# A minibinder against mouse small nuclear ribonucleoprotein E

The starting design is an 87-residue minibinder that lies along a strand and a helix of mouse small nuclear ribonucleoprotein E, an Sm protein of the spliceosome.

Target: MAYRGQGQKVQKVMVQPINLIFRYLQNRSRIQVWLYEQVNMRIEGCIIGFDEYMNLVLDDAEEIHSKTKSRKQLGRIMLKGDNITLLQSVSN

Starting design: PITRRARTAAGAERVVDDLIRDLTREEGEPFSVVQIEFHPTEEENVMILILRSRSGRRYWQIRVAQDLATGRFTLTLRRAPRSAIPQ

Folding the sequences together gives this model.
Amino acid sequence: MAYRGQGQKVQKVMVQPINLIFRYLQNRSRIQVWLYEQVNMRIEGCIIGFDEYMNLVLDDAEEIHSKTKSRKQLGRIMLKGDNITLLQSVSN
Amino acid sequence: PITRRARTAAGAERVVDDLIRDLTREEGEPFSVVQIEFHPTEEENVMILILRSRSGRRYWQIRVAQDLATGRFTLTLRRAPRSAIPQ
């Protein structure tokens, strides 16, 4: 896919070593997910699935608001890989 | 810092396994990946794994960079500061 010049500056190669995520952030591990350009909240949940585009399925997910520290229960959700900047283990 | 290369995603995964195993042996305690960061650019897809020792006193990182023109991977293991894990 070539550059088209219509506000899309980066063509991402979709061949990534994504199995590292499941190998090292064990299946059903609880993780905190930081999202691109979203500084006011994070998502936390247990990893139960992903695909080659790093779309994640999280179970028992919560929306965590940075200022209030309040948590909103989301149940099972899918996060679009394009929005994910960081995965952090909750088990400290 | 230790640098390795791989031609494929599967090869890169193998290199990461080897680096962590070797690090565990050299440091004398196991390490866990506690953070994975994603830094795409026009030239590279970069995945950074932050490793923390079981004791919590030692931090290392593995930078996994894929050159978008060739698809090839460069993997770099080096010490990481504690500040590599944001709160």
């Amino acid at each position: 896919m070539a550059y088209r010049g219509q506000g899309q500056k980066v063509q991402k190669v979709m061949v990534q070593p994504i199995n590292l995520i499941f190998r090292y952030l064990q299946n059903r591990s609880r993780i905190q997910v930081w999202l691109y350009e979203q500084v006011n909240m994070r998502i936390e949940g247990c990893i139960i699935g992903f695909d080659e585009y790093m779309n994640l399925v999280l179970d028992d997910a919560e929306e965590i608001h940075s200022k209030t520290k309040s948590r909103k229960q989301l149940g099972r959700i899918m996060l679009k890989g394009d929005n994910i900047t960081l995965l952090q283990s909750v088990s400290n | 810092p230790i640098t390795r290369r791989a031609r494929t995603a599967a090869g890169a995964e193998r290199v990461v396994d080897d680096l962590i195993r070797d690090l565990t042996r050299e440091e004398g305690e196991p390490f866990s990946v506690v953070q994975i960061e994603f830094h795409p650019t026009e030239e590279e897809n970069v995945m950074i794994l932050i490793l923390r020792s079981r004791s919590g006193r030692r931090y290392w990182q593995i930078r996994v960079a894929q050159d978008l023109a060739t698809g090839r991977f460069t993997l770099t293991l080096r010490r990481a500061p504690r500040s590599a894990i944001p709160q």

The binder's second strand pairs with the target through backbone hydrogen bonds from Val34, Ile36 and Phe38 to target Ser89, Leu87 and Thr85, respectively. Its first helix packs against target Tyr24 and offers Glu13 and Asp17 to target Arg23. Its tail reaches target Trp34, Arg42 and Gln88.

All structures and binding effects described here are predictions; none is measured. Each variant is compared with the template, the best design so far, and only an improvement is carried forward.

## p.Ala9Val

Once p.Ala9Val is made, the predicted interaction is undermined. Ala9, in the binder's first helix, only grazes target Val15, Gln16 and Pro17. Valine packs against them, but the binder's tail loses its contacts with target Trp34, Arg42 and Gln88, which may outweigh the local gain.

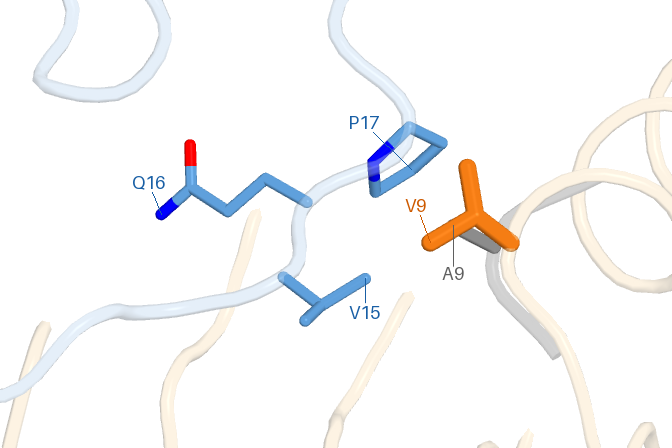
p.Ala9Val beside target Val15, Gln16 and Pro17, with the old side chain gray, the new one orange and target residues blue. Here and below, any dashes link polar atoms that lie close in one sampled model; the discussion ignores those that don't recur across predictions.

## p.Gln87Met

With p.Gln87Met, predicted binding holds about steady. The binder's last residue hydrogen-bonds to target Arg42 through its backbone both before and after, which probably explains why the side chain matters little.

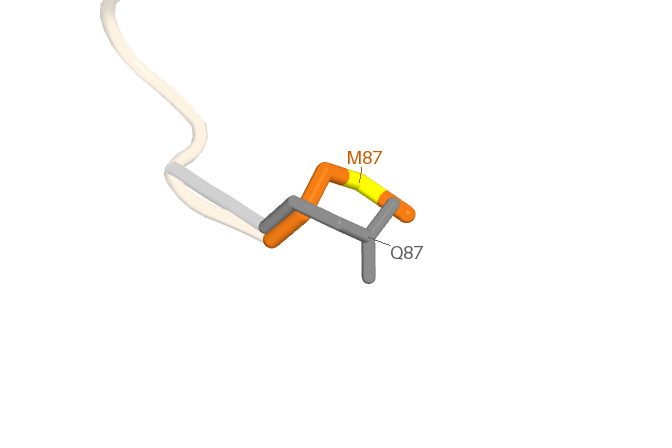
p.Gln87Met, with no target residue near enough to draw.

## p.Met47Asn

For p.Met47Asn, the computed result is a gain in binding. Methionine, on the binder's third strand, rests on target Pro17; the shorter, polar asparagine meets target Ile21 instead, and the pose shifts. Binder Val64 gains packing with target Ile18, and binder Phe38 with target Thr85. Binder Glu13 gives up contacts with target Pro17 and Asn19 and gains a backbone hydrogen bond to target Tyr24. The benefit plausibly comes from this reseating, and the variant becomes the template.

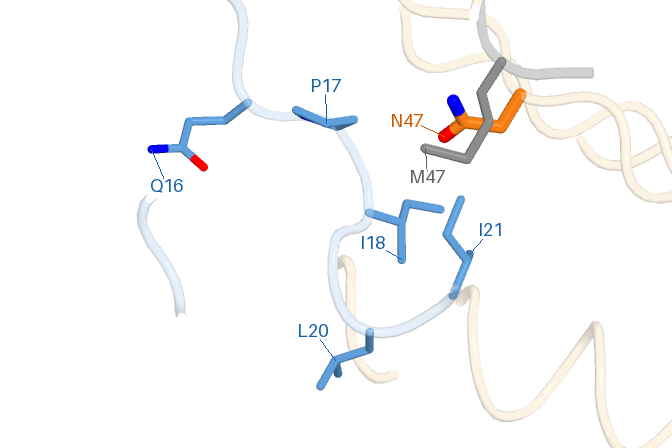
p.Met47Asn with target Pro17, Ile18, Leu20 and Ile21.

## p.Asn45Val

After p.Asn45Val, the binder is expected to lose affinity. Asn45, on its third strand, packs against target Pro17, whereas valine merely brushes target Gln16. Binder Phe38 gains target Leu86, but binder Glu13 loses its bond to target Tyr24. The branched side chain seems a poorer fit to this target loop.

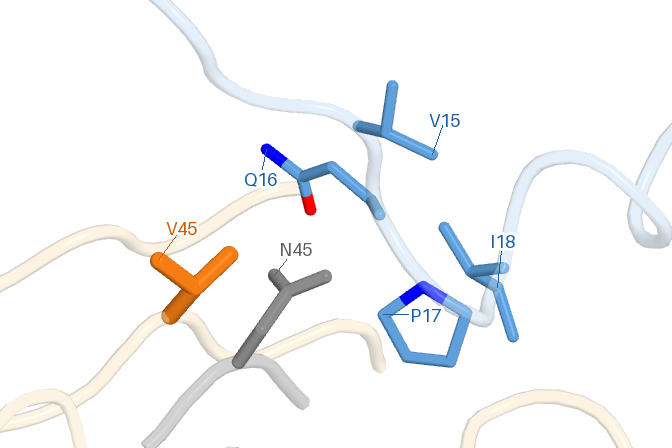
p.Asn45Val beside target Val15 through Ile18.

## p.Gln35Tyr

Assuming the binder acquires p.Gln35Tyr, the modelled complex is far less stable. Gln35, on the binder's pairing strand, lies against target Leu86 and hydrogen-bonds to target Gln88. The variant has no reliable pose, so a poor fit of the ring is only a conjecture.

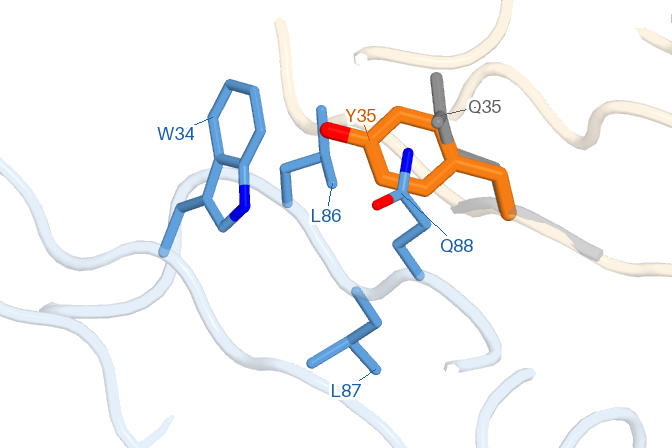
p.Gln35Tyr overlaid on the template's pose, with target Trp34, Leu86 and Gln88.

## p.Gln35Leu

What p.Gln35Leu produces is much weaker predicted binding, and the binder cannot be placed with confidence. Leucine could in principle pack against target Leu86, but it lacks an amide for target Gln88. Added bulk alone is therefore unlikely to explain this position's sensitivity.

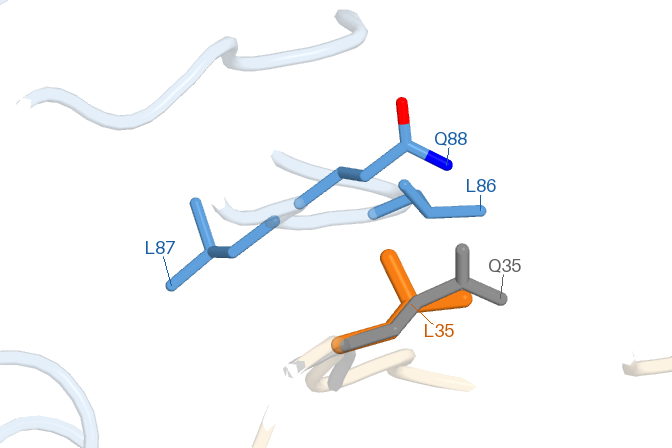
p.Gln35Leu overlaid on the template's pose, with target Leu86, Leu87 and Gln88.

## p.Val33Lys

Once p.Val33Lys is made, the predicted interaction is severely undermined. Val33, on the binder's pairing strand, joins binder Val16 and Ile20 around target Tyr24. A long, charged side chain may disrupt this nonpolar cluster, though no dependable pose shows how.

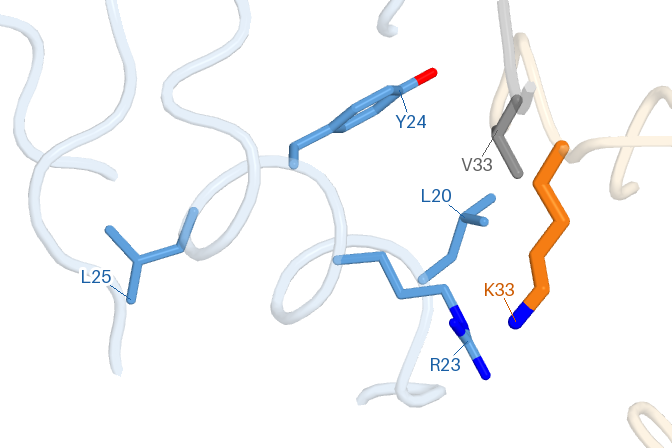
p.Val33Lys with target Leu20, Arg23, Tyr24 and Leu25.

## p.Gln35Asp

With p.Gln35Asp, computed binding deteriorates sharply, and the binder's placement is uncertain. Aspartate is polar, but it is charged and shorter than glutamine, so it may be unable to cover target Leu86 and reach target Gln88.

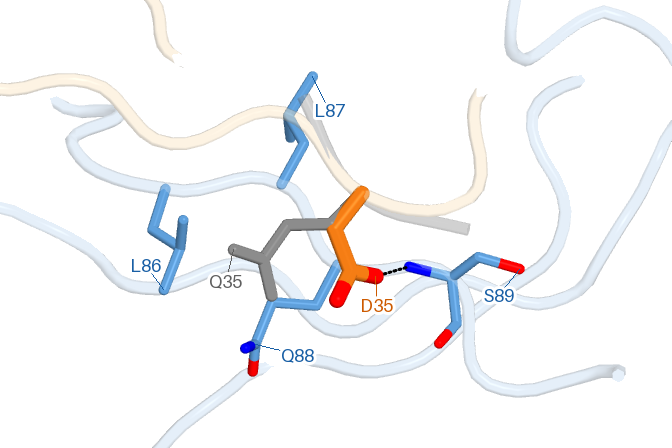
p.Gln35Asp beside target Leu86 through Ser89.

## p.Asn47Ile

For p.Asn47Ile, the predicted result is a large loss of binding. The side chain leaves target Ile21 for target Pro17, where methionine sat. Two gains that came with asparagine vanish: binder Glu13's bond to target Tyr24 and binder Val64's packing with target Ile18. Both nonpolar residues tried here appear to favor a poorer seating.

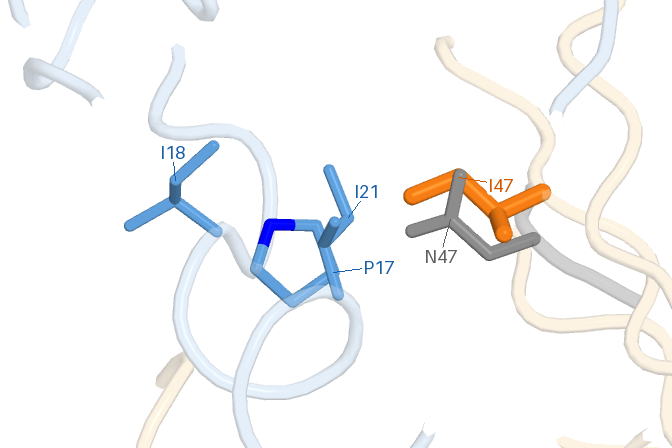
p.Asn47Ile with target Pro17, Ile18 and Ile21.

## p.Gln35Trp

After p.Gln35Trp, expected affinity falls steeply, and no trustworthy pose emerges. Aromatic, aliphatic and acidic replacements all fare badly, suggesting that glutamine's combination of length and neutral amide suits target Leu86 and Gln88.

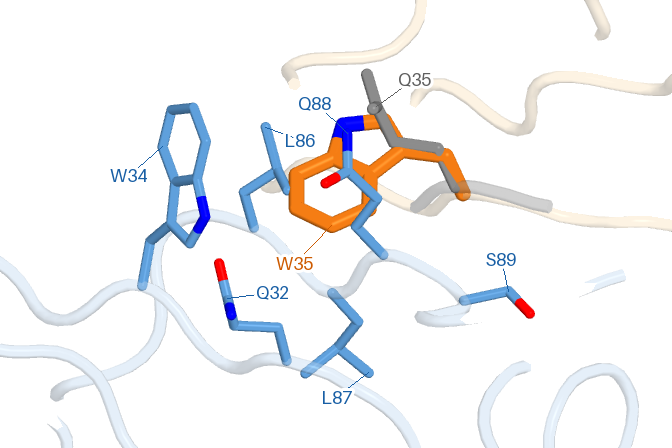
p.Gln35Trp overlaid on the template's pose, with target Gln32, Trp34, Leu86 and Gln88.

## p.Val34Gly

If the binder acquires p.Val34Gly, the modelled complex is much less stable. The backbone bond to target Ser89 survives, but binder Ile36 and Asn47 move from target Ile21 to Leu20, and binder Glu13 loses its bond to target Tyr24. Valine favors strand geometry, so flexible glycine may loosen the pairing strand.

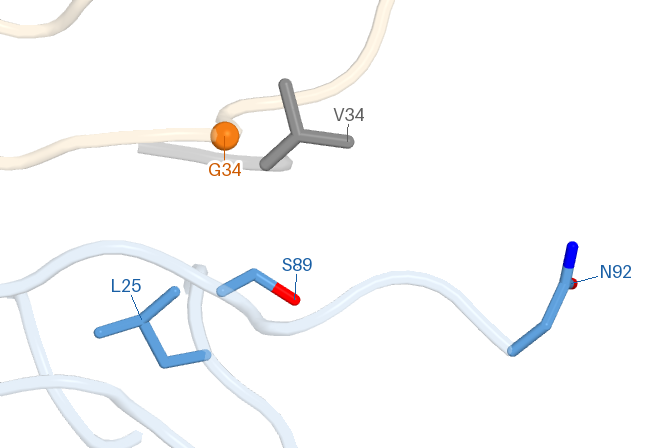
p.Val34Gly with target Leu25, Ser89 and Asn92.

## p.Ser32Asp

What p.Ser32Asp produces is tighter predicted binding. Neither residue, on the binder's pairing strand, makes a consistent target contact in this comparison. Elsewhere, binder Pro86 recovers its original packing with target Trp34 and backbone bond to target Gln88, though the contacts do not explain how. The mutation joins p.Met47Asn in the template.

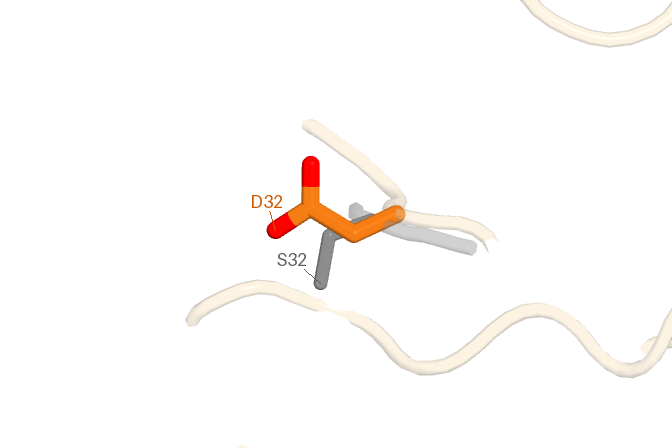
p.Ser32Asp, with no target residue near enough to draw.

## p.Pro86Lys

Once p.Pro86Lys is made, the predicted interaction is strengthened. In the binder's tail, lysine keeps proline's contacts with target Trp34 and Gln88 and adds packing against target Leu86. No salt bridge appears at this position, so its long hydrocarbon stem may matter more than its charge. The mutation is carried forward.

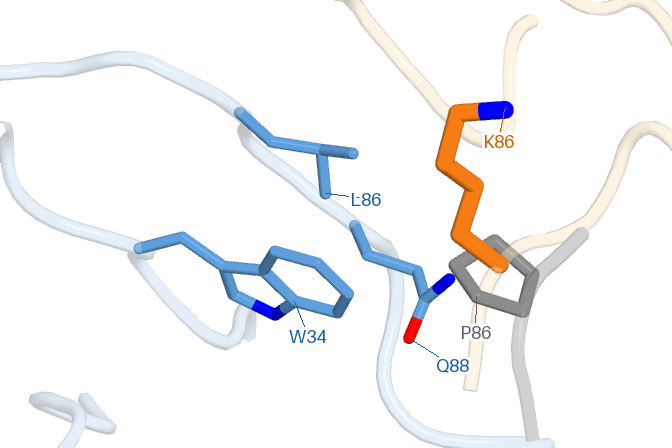
p.Pro86Lys with target Trp34, Leu86 and Gln88.

## p.Pro40Asn

With p.Pro40Asn, computed binding stays about level. Pro40, on the binder's pairing strand, has no lasting target contact, while asparagine packs against target Met14. The extra contact brings no clear benefit, and the template keeps proline.

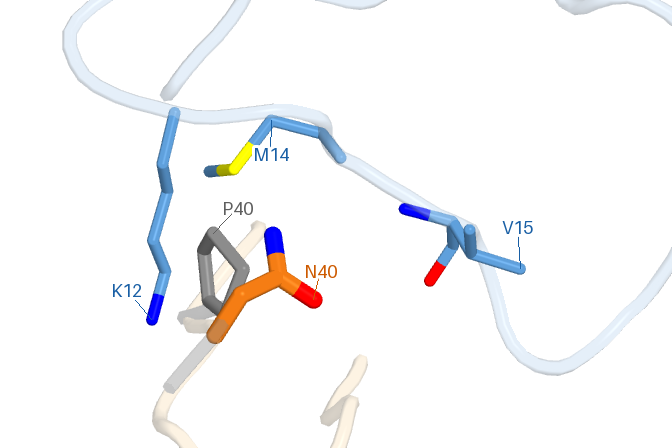
p.Pro40Asn with target Lys12, Met14 and Val15.

## p.Ile36His

For p.Ile36His, the predicted result is a loss of binding. Isoleucine reaches from the binder's pairing strand to Ile21 and Leu25 on the target helix. Histidine keeps target Ile21 and the backbone bond to target Leu87 but loses target Leu25, and binder Leu49 parts from target Tyr24. A flat, polar ring probably fills this nonpolar site less well.

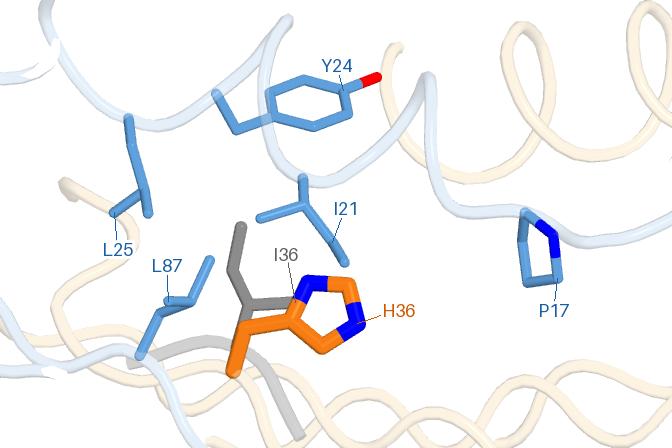
p.Ile36His with target Ile21, Tyr24, Leu25 and Leu87.

## p.Ala80Val

After p.Ala80Val, expected affinity is roughly equal to the template's. Neither side chain in this binder loop steadily touches the target, and alanine stays.

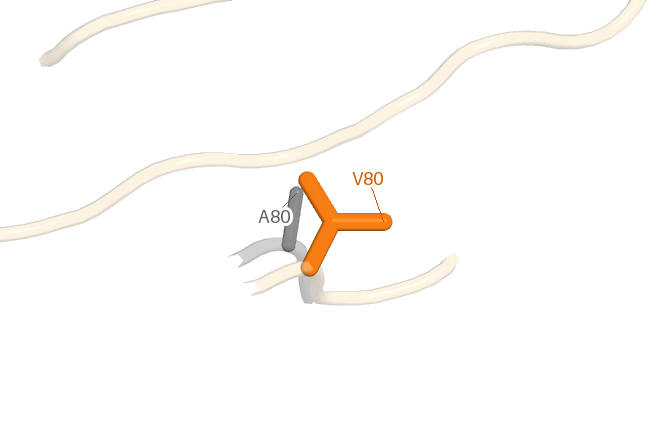
p.Ala80Val, with no target residue near enough to draw.

## p.Ile36Glu

Assuming the binder acquires p.Ile36Glu, the modelled complex is far less stable. The pose shifts, and glutamate forms a salt bridge with target Arg23, giving up the packing with target Ile21 and Leu25 and the backbone bond to target Leu87. Binder Phe38 trades target Ile21 for Pro17, and binder Glu13 loses its bond to target Tyr24. A salt bridge present in the template, between binder Asp32 and target Arg28, also breaks. Charge seems to suit this site even less than histidine's polarity does.

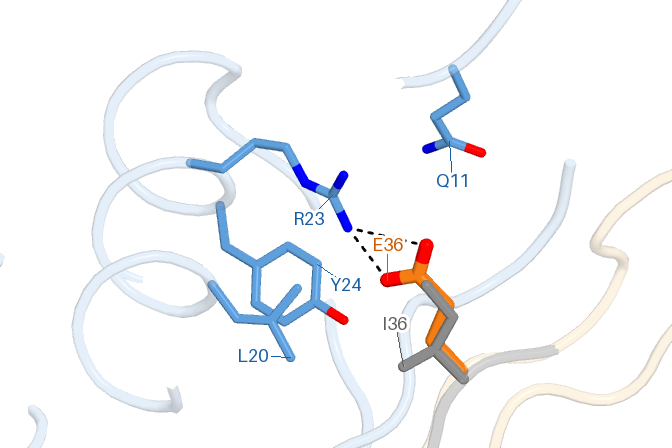
p.Ile36Glu with the template overlaid on the new pose, showing target Leu20, Arg23 and Tyr24.

## What the target asks of a binder

The best design carries p.Ser32Asp, p.Met47Asn and p.Pro86Lys. It is predicted to bind far better than the starting design, with a confidently modelled interface.

Final design: PITRRARTAAGAERVVDDLIRDLTREEGEPFDVVQIEFHPTEEENVNILILRSRSGRRYWQIRVAQDLATGRFTLTLRRAPRSAIKQ

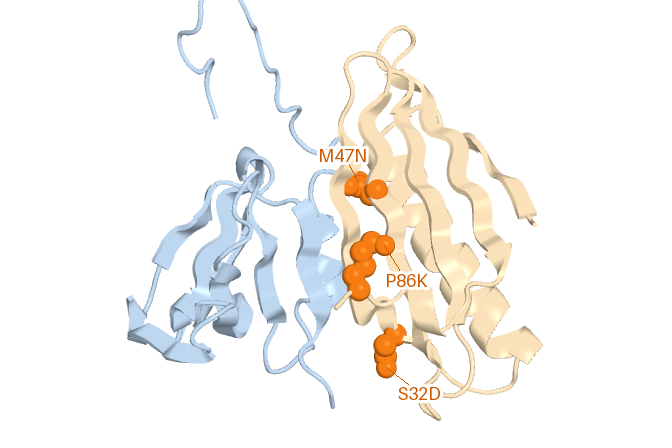
The final complex, with the target pale blue, the binder pale orange and side chains that differ from the start as orange spheres.

The predictions favor a firm binder strand paired with target Thr85 through Ser89. Along it, they prefer nonpolar Val33 against target Tyr24, strand-forming Val34, the amide of Gln35 beside target Gln88, and aliphatic Ile36 against target Ile21 and Leu25. Binder Phe38 adds broad nonpolar packing, and binder Glu13 and Asp17 pair with target Arg23, although no variant tests these three.

Around this core, the predictions favor asparagine at binder positions 45 and 47, aspartate at 32, which pairs with target Arg28 in the final model, and lysine at 86, lying against target Trp34 and Leu86.

They disfavor charged or polar replacements at the binder's nonpolar positions 33 and 36, glycine at 34, and every tested substitute for Gln35. A new local contact is not enough by itself, since those made by binder Val9, Asn40 and Glu36 bring no gain in predicted binding.